The target is holo-[acyl-carrier-protein] synthase from candidate division Zixibacteria bacterium, and the binder is a nanobody.

Target sequence, numbered from 1: MNEENLQSSFFEKNVSLGVDIESIERFKEMISRFKRSTLKRIYTETELKYCFSKINPAPSLAARFAFKEAAFKALSPLGERIYHRQVEINNSSSGAPQARFVSEELNSKYLLKVTLSHSRHDAIAFVAAIKRDDS

Starting nanobody sequence, also numbered straight through from 1: EVQLVESGGGLVQTGGSLRLSCTASGSATFGKTMGWYRQVPGTQYELVAGILGSPLILYEDSVKGRFTISRDNAKNTLYLQMNSLKPEDTGMYYCAGGMRGSSTLSWGQGTQVTVSS

Nothing here has been measured at the bench: the structures are computed, and so is every effect on binding.

## Candidate 1: Leu56Gly with Leu58Ala

Leu56Gly together with Leu58Ala is predicted to be a large loss for binding, so the starting design remains the incumbent. Both positions sit in CDR2, the binder's second binding loop. Leu56 rests against the target's Ile42 and His84, while Leu58 nestles among the target's Phe34, Thr38, Arg41 and Ile42. With both swaps, the model no longer settles on a trustworthy arrangement, so no new contacts can be read. Losing two greasy side chains at once probably empties a nonpolar patch, but the pair doesn't show which loss matters more.

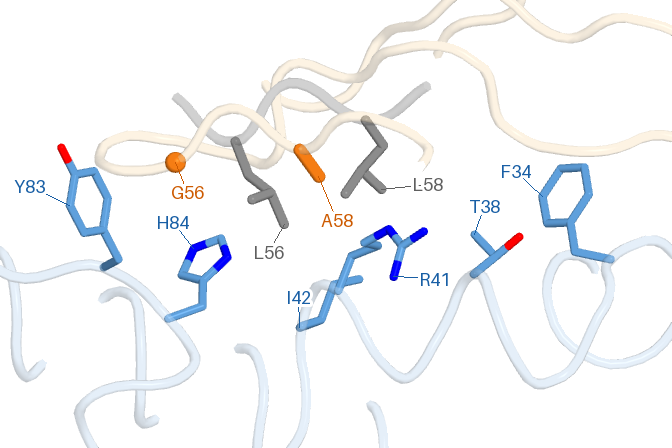
Leu56Gly and Leu58Ala near target residues Phe34, Thr38, Arg41, Ile42, Tyr83 and His84, with old side chains in gray, new ones in orange and the target in blue. These views use one predicted model apiece and draw its polar contacts as dashes; only those that persist from model to model count as bonds in the text.

## Candidate 2: Pro55Arg

The Pro55Arg change is expected to hurt binding badly, and the incumbent stays. Pro55, in CDR2, has no lasting contact with the target. Arg55 gains several: a salt bridge with the target's Glu69, packing against Phe72 and a side-chain hydrogen bond to the backbone of Ile82. Meanwhile the neighboring Ser54 loses its backbone hydrogen bond to Glu69 and its contact with Phe72. Opposite charges suit each other here, so the contacts alone don't explain so large a drop.

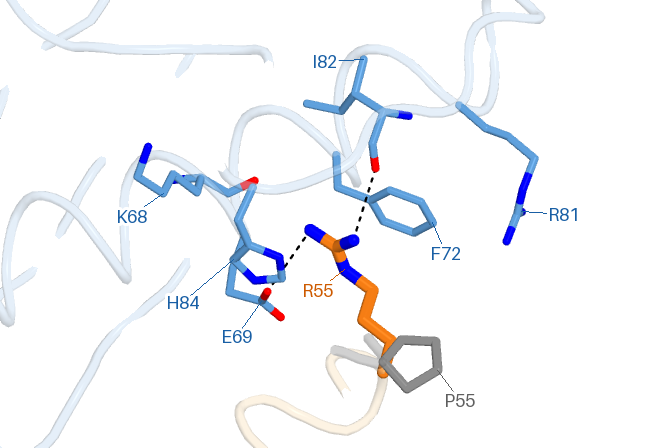
Pro55Arg near target residues Lys68, Glu69, Phe72, Arg81, Ile82 and His84.

## Candidate 3: Ser103Arg

Grafting Ser103Arg onto the incumbent improves its predicted grip on the target, and the swap is carried forward. Residue 103 lies in CDR3, the third binding loop, where the serine's backbone hydrogen-bonds to the target's Ser23 and to the backbone of Arg26. Arg103 keeps both links. Its side chain adds a salt bridge with the target's Asp122 and packs against Ser23 and His121. The likely benefit is a positive charge placed beside a negative one, without giving up the backbone anchoring.

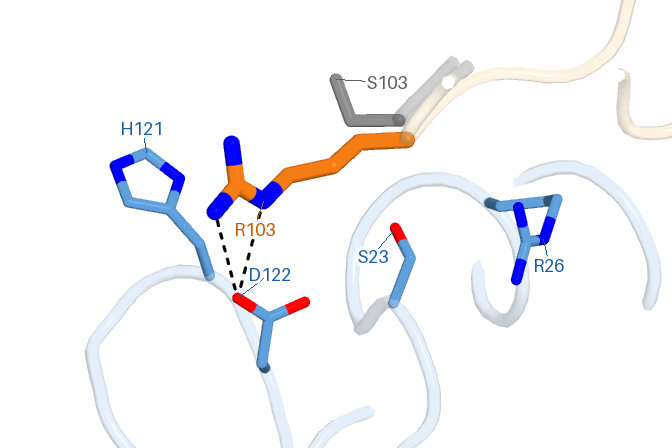
Ser103Arg near target residues Ser23, Arg26, His121 and Asp122.

## Candidate 4: Ser54Arg

Ser54Arg is predicted to weaken binding to the target severely, so the incumbent, now carrying Arg103, is kept. In this incumbent, Ser54 of CDR2 only grazes the target's Glu69 and Phe72. Arg54 makes far more of them, with a salt bridge to Glu69, packing on Phe72 and a hydrogen bond to His84. The binder's Lys32 also moves away from the target's like-charged Lys73. On paper these are improvements. One possible reason for the drop is that a long side chain is hard to accommodate where a small one sat.

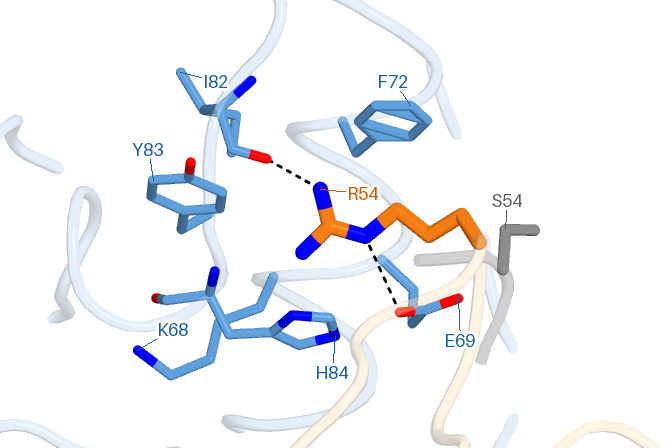
Ser54Arg near target residues Lys68, Glu69, Phe72, Ile82, Tyr83 and His84.

## Candidate 5: Ser54Tyr

Ser54Tyr on the binder: predicted binding is far down vs. the incumbent, which stays in place. The small serine gives way to a large aromatic ring that packs against the target's Phe72, a reasonable pairing in itself. Elsewhere, the binder's Tyr37 packs on the target's Phe34, but Ser102 loses its backbone hydrogen bond to Arg26. Size is again a plausible culprit: tyrosine, like arginine, is much bulkier than serine.

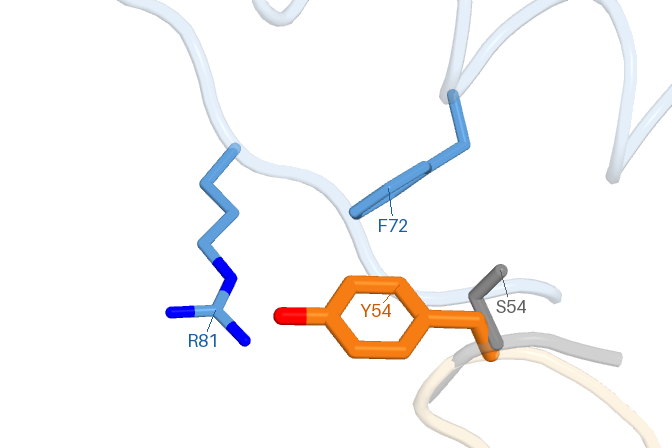
Ser54Tyr near target residues Phe72 and Arg81.

## Candidate 6: Leu105Ile

When Leu105Ile is introduced into the incumbent, binding to the target is predicted to be weakened, and the swap is dropped. Leu105, in CDR3, packs against the target's Arg26, Glu29 and Met30. Ile105 still touches Arg26 and Glu29 but loses Met30. The two side chains are equally greasy and equal in size, differing only in where they branch, so shape, rather than polarity, probably accounts for the loss.

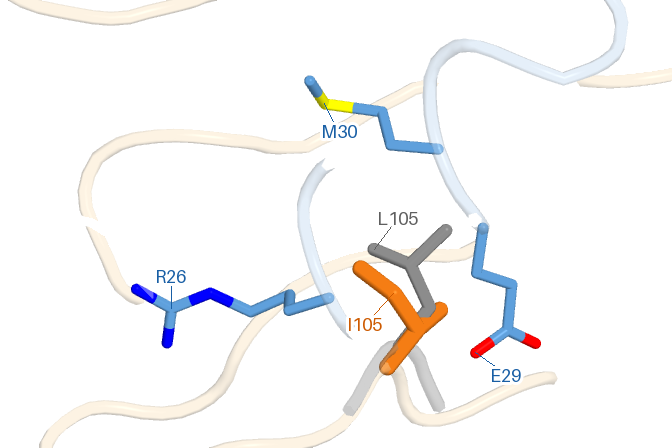
Leu105Ile near target residues Arg26, Glu29 and Met30.

## Candidate 7: Pro55Arg, now beside Arg103

Pro55Arg is predicted to be a loss for binding in this setting too, and the incumbent holds. Arg55 again forms a salt bridge with the target's Glu69 and packs on Phe72, this time without a hydrogen bond to Ile82. The binder's Lys32 also leaves the neighborhood of the target's Lys73, which should ease a repulsion. Nothing in these contacts accounts for the result.

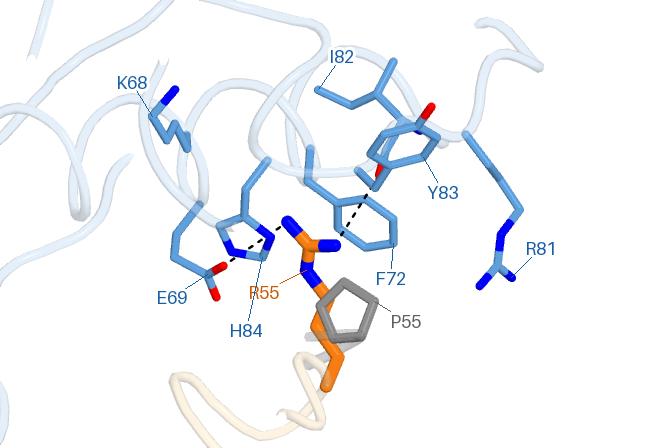
Pro55Arg near target residues Lys68, Glu69, Phe72, Arg81, Ile82, Tyr83 and His84.

## Candidate 8: Arg103Asn

The Arg103Asn change is expected to hurt binding badly, so Arg103 stays in the incumbent. That arginine holds a salt bridge with the target's Asp122, packs on Ser23 and His121, and keeps its backbone links to Ser23 and Arg26. With asparagine, the model offers no dependable pose from which to read replacements. Asparagine is shorter and uncharged, so it cannot form the salt bridge, which is a likely part of the loss.

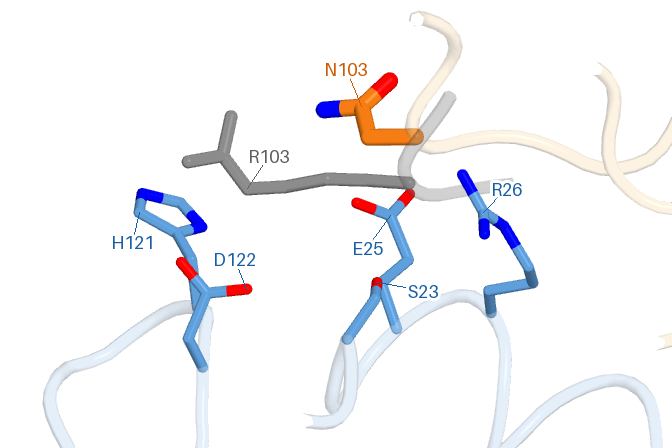
Arg103Asn near target residues Ser23, Glu25, Arg26, His121 and Asp122.

## Candidate 9: Leu58Val

Grafting Leu58Val onto the incumbent leaves its predicted grip on the target about the same, and the swap is not adopted. In CDR2, Leu58 packs on the target's Phe34, Arg41 and Ile42; Val58 packs on Thr38 and Arg41. Around it, the binder's Leu52 trades Phe65 for Ile42, and Ile57 gains a backbone hydrogen bond to Arg41, while Asp61 loses its salt bridge with Arg41 and Tyr45 its contact with Arg33. Valine is smaller but still greasy, which may be why the site tolerates it.

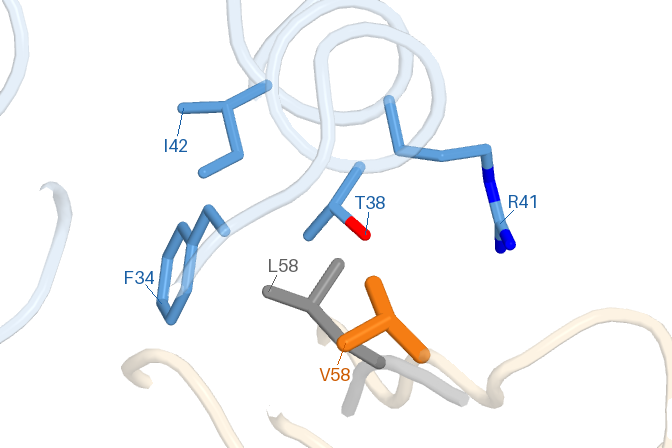
Leu58Val near target residues Phe34, Thr38, Arg41 and Ile42.

## Candidate 10: Thr33Asn

Thr33Asn is predicted to strengthen binding to the target, and it joins Arg103 in the incumbent. Residue 33 is in CDR1, the first binding loop. Threonine packs on the target's Met30, and asparagine does the same. The one other change is that the binder's Lys32 is no longer close to the target's Lys73. That relief also appears in candidates predicted to do worse, so the contacts don't settle why this one gains.

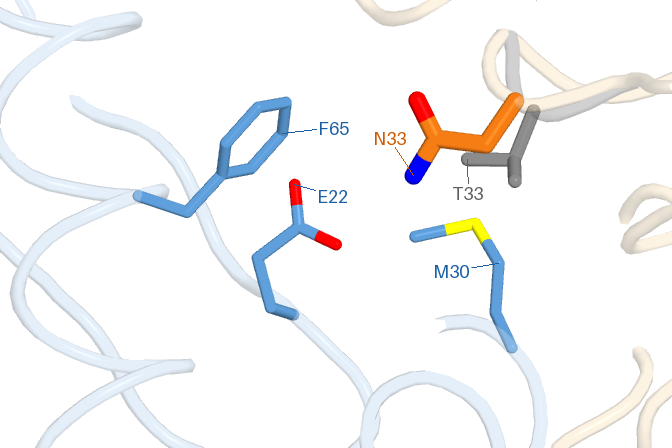
Thr33Asn near target residues Glu22, Met30 and Phe65.

## Candidate 11: Leu105Gly

Leu105Gly on the binder: predicted binding is far down vs. the incumbent, which keeps its leucine. Glycine has no side chain to pack on the target's Arg26, Glu29 and Met30, and offers only a backbone hydrogen bond to Glu29. The binder's Asn33 and Leu52 also lose Met30, and Arg103 loses its packing on Ser23. The missing greasy side chain is the likeliest reason, in keeping with the smaller loss seen with isoleucine.

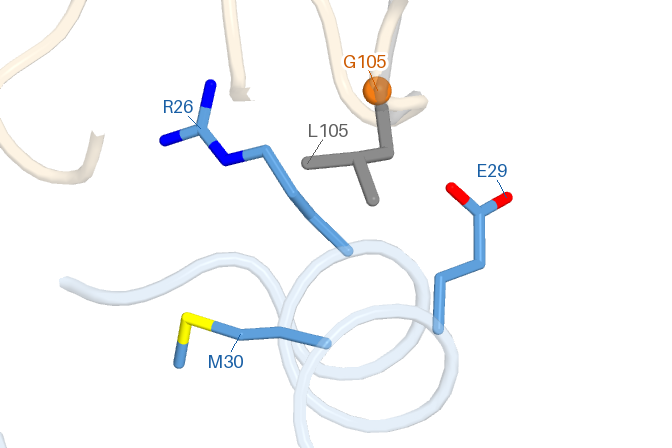
Leu105Gly near target residues Arg26, Glu29 and Met30.

## Candidate 12: Pro55Arg, now beside Arg103 and Asn33

When Pro55Arg is introduced into this incumbent, predicted binding to the target is left essentially unchanged, so Pro55 stays. Here Arg55 packs on the target's Phe72 and Arg81 and makes no salt bridge with Glu69. The binder's Asn33 gains a hydrogen bond to Glu22, while Ser54 loses its side-chain hydrogen bond to Glu69. Sitting beside the like-charged Arg81 probably offsets some of what the longer side chain gains.

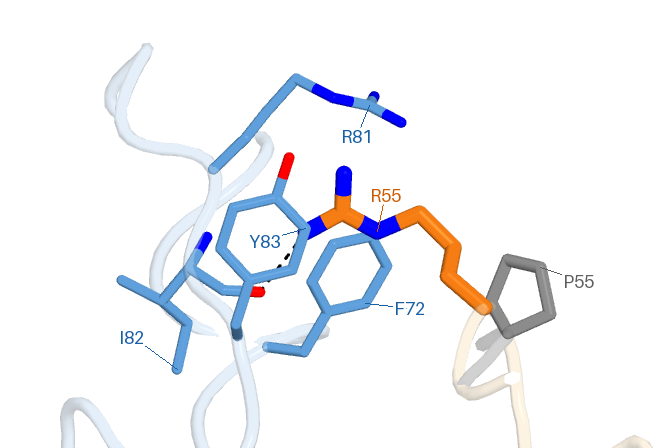
Pro55Arg near target residues Phe72, Arg81, Ile82 and Tyr83.

## Candidate 13: Leu56Val

Leu56Val is predicted to be a large loss for binding, and the incumbent keeps its leucine. In CDR2, Leu56 packs on the target's Ile42 and His84; Val56 reaches only His84. Both side chains are greasy, but valine is shorter, so it probably fills the space less well.

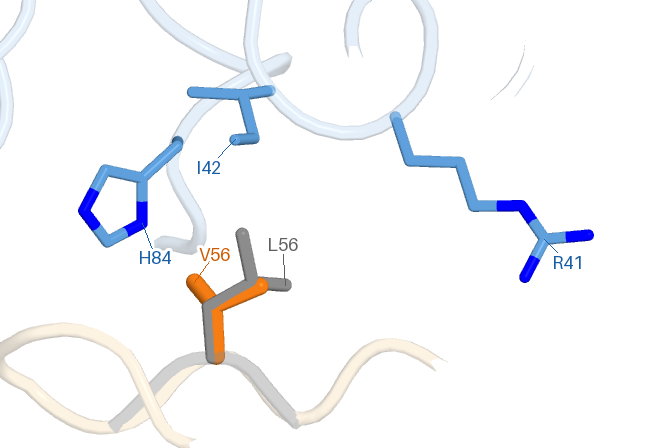
Leu56Val near target residues Arg41, Ile42 and His84.

## Candidate 14: Lys32Tyr with Ser54Arg

The combined Lys32Tyr and Ser54Arg change is expected to hurt binding badly, and neither swap is kept. Lys32, in CDR1, forms salt bridges with the target's Asp20 and Glu22; Tyr32 finds no lasting partner. Ser54 hydrogen-bonds to the target's Glu69 and packs on Phe72, whereas Arg54 merely brushes both. Losing a positive charge beside two acids is a likely cost, but Ser54Arg already does badly alone, so the shares can't be separated.

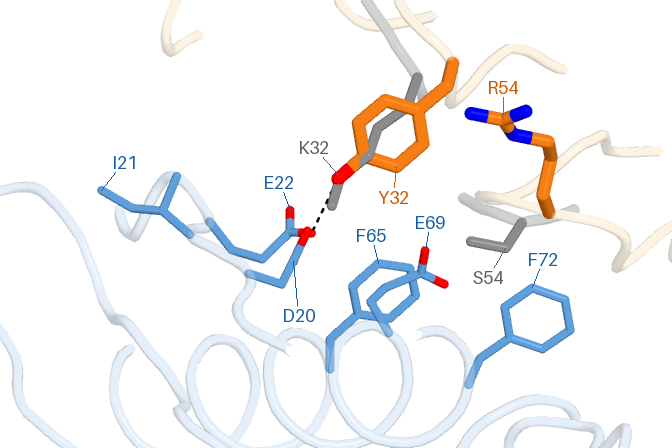
Lys32Tyr and Ser54Arg near target residues Asp20, Ile21, Glu22, Phe65, Glu69 and Phe72.

## Candidate 15: Tyr59Trp

Grafting Tyr59Trp onto the incumbent greatly loosens its predicted grip on the target, so Tyr59 stays. At the end of CDR2, Tyr59 contributes a backbone hydrogen bond to the target's Arg41. Trp59 loses that bond and makes only marginal contact with Arg41. The larger ring system may fit poorly here, though the contacts show no direct sign of it.

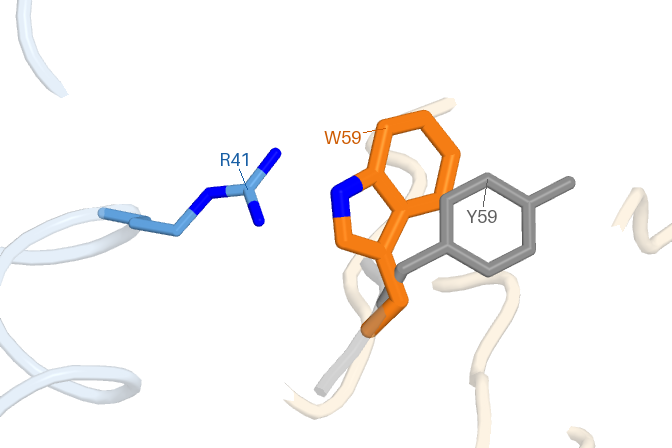
Tyr59Trp near target residue Arg41.

## Candidate 16: Pro55Arg with Tyr59Leu

Pro55Arg and Tyr59Leu together are predicted to strengthen binding to the target, and both are carried forward. Arg55 forms a salt bridge with the target's Glu69, packs on Phe72 and His84, and hydrogen-bonds to the backbone of Ile82. Leu59 loses the backbone bond to Arg41, but the binder's neighboring Ile57 gains one. Ser54 gives up its hydrogen bonds to Glu69. Pro55Arg alone is neutral in this same incumbent, so Leu59 seems to matter, by itself or through the pairing; it is never tried alone.

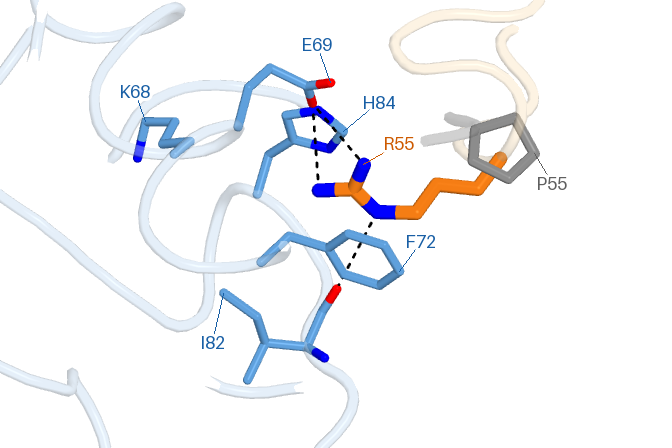
Pro55Arg near target residues Lys68, Glu69, Phe72, Ile82 and His84.

## The best design

The best design carries Thr33Asn, Pro55Arg, Tyr59Leu and Ser103Arg, and is predicted to bind far better than the starting nanobody.

Final nanobody sequence: EVQLVESGGGLVQTGGSLRLSCTASGSATFGKNMGWYRQVPGTQYELVAGILGSRLILLEDSVKGRFTISRDNAKNTLYLQMNSLKPEDTGMYYCAGGMRGSRTLSWGQGTQVTVSS

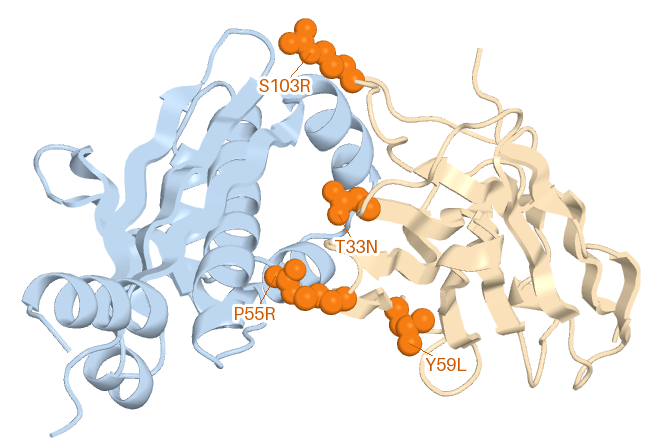
The whole final complex, with the target in pale blue, the binder in pale orange and the side chains that differ from the start as orange spheres.

## What this target wants from a binder

The predictions favor a greasy core ringed by well-placed charges. Leucine is best at binder position 105, against the target's Arg26, Glu29 and Met30, and at 56, beside His84; even modest reshaping there costs binding. Position 58 accepts leucine or valine.

Position 103 favors arginine, which pairs with the target's Asp122. Lys32 faces the acids Asp20 and Glu22 and looks worth keeping, though its replacement is only tried alongside another swap. Asn33 gives a gain that its contacts don't explain.

Position 54 favors a small residue: arginine and tyrosine both fare badly, despite making contacts. Arginine at 55 depends on its surroundings, ranging from harmful to neutral alone and helping only alongside Leu59. Tryptophan at 59 is best avoided.

The broader lesson is that a new salt bridge doesn't guarantee a better prediction. It is safer to add charge where the existing anchors survive, and to retest a swap when its neighbors change.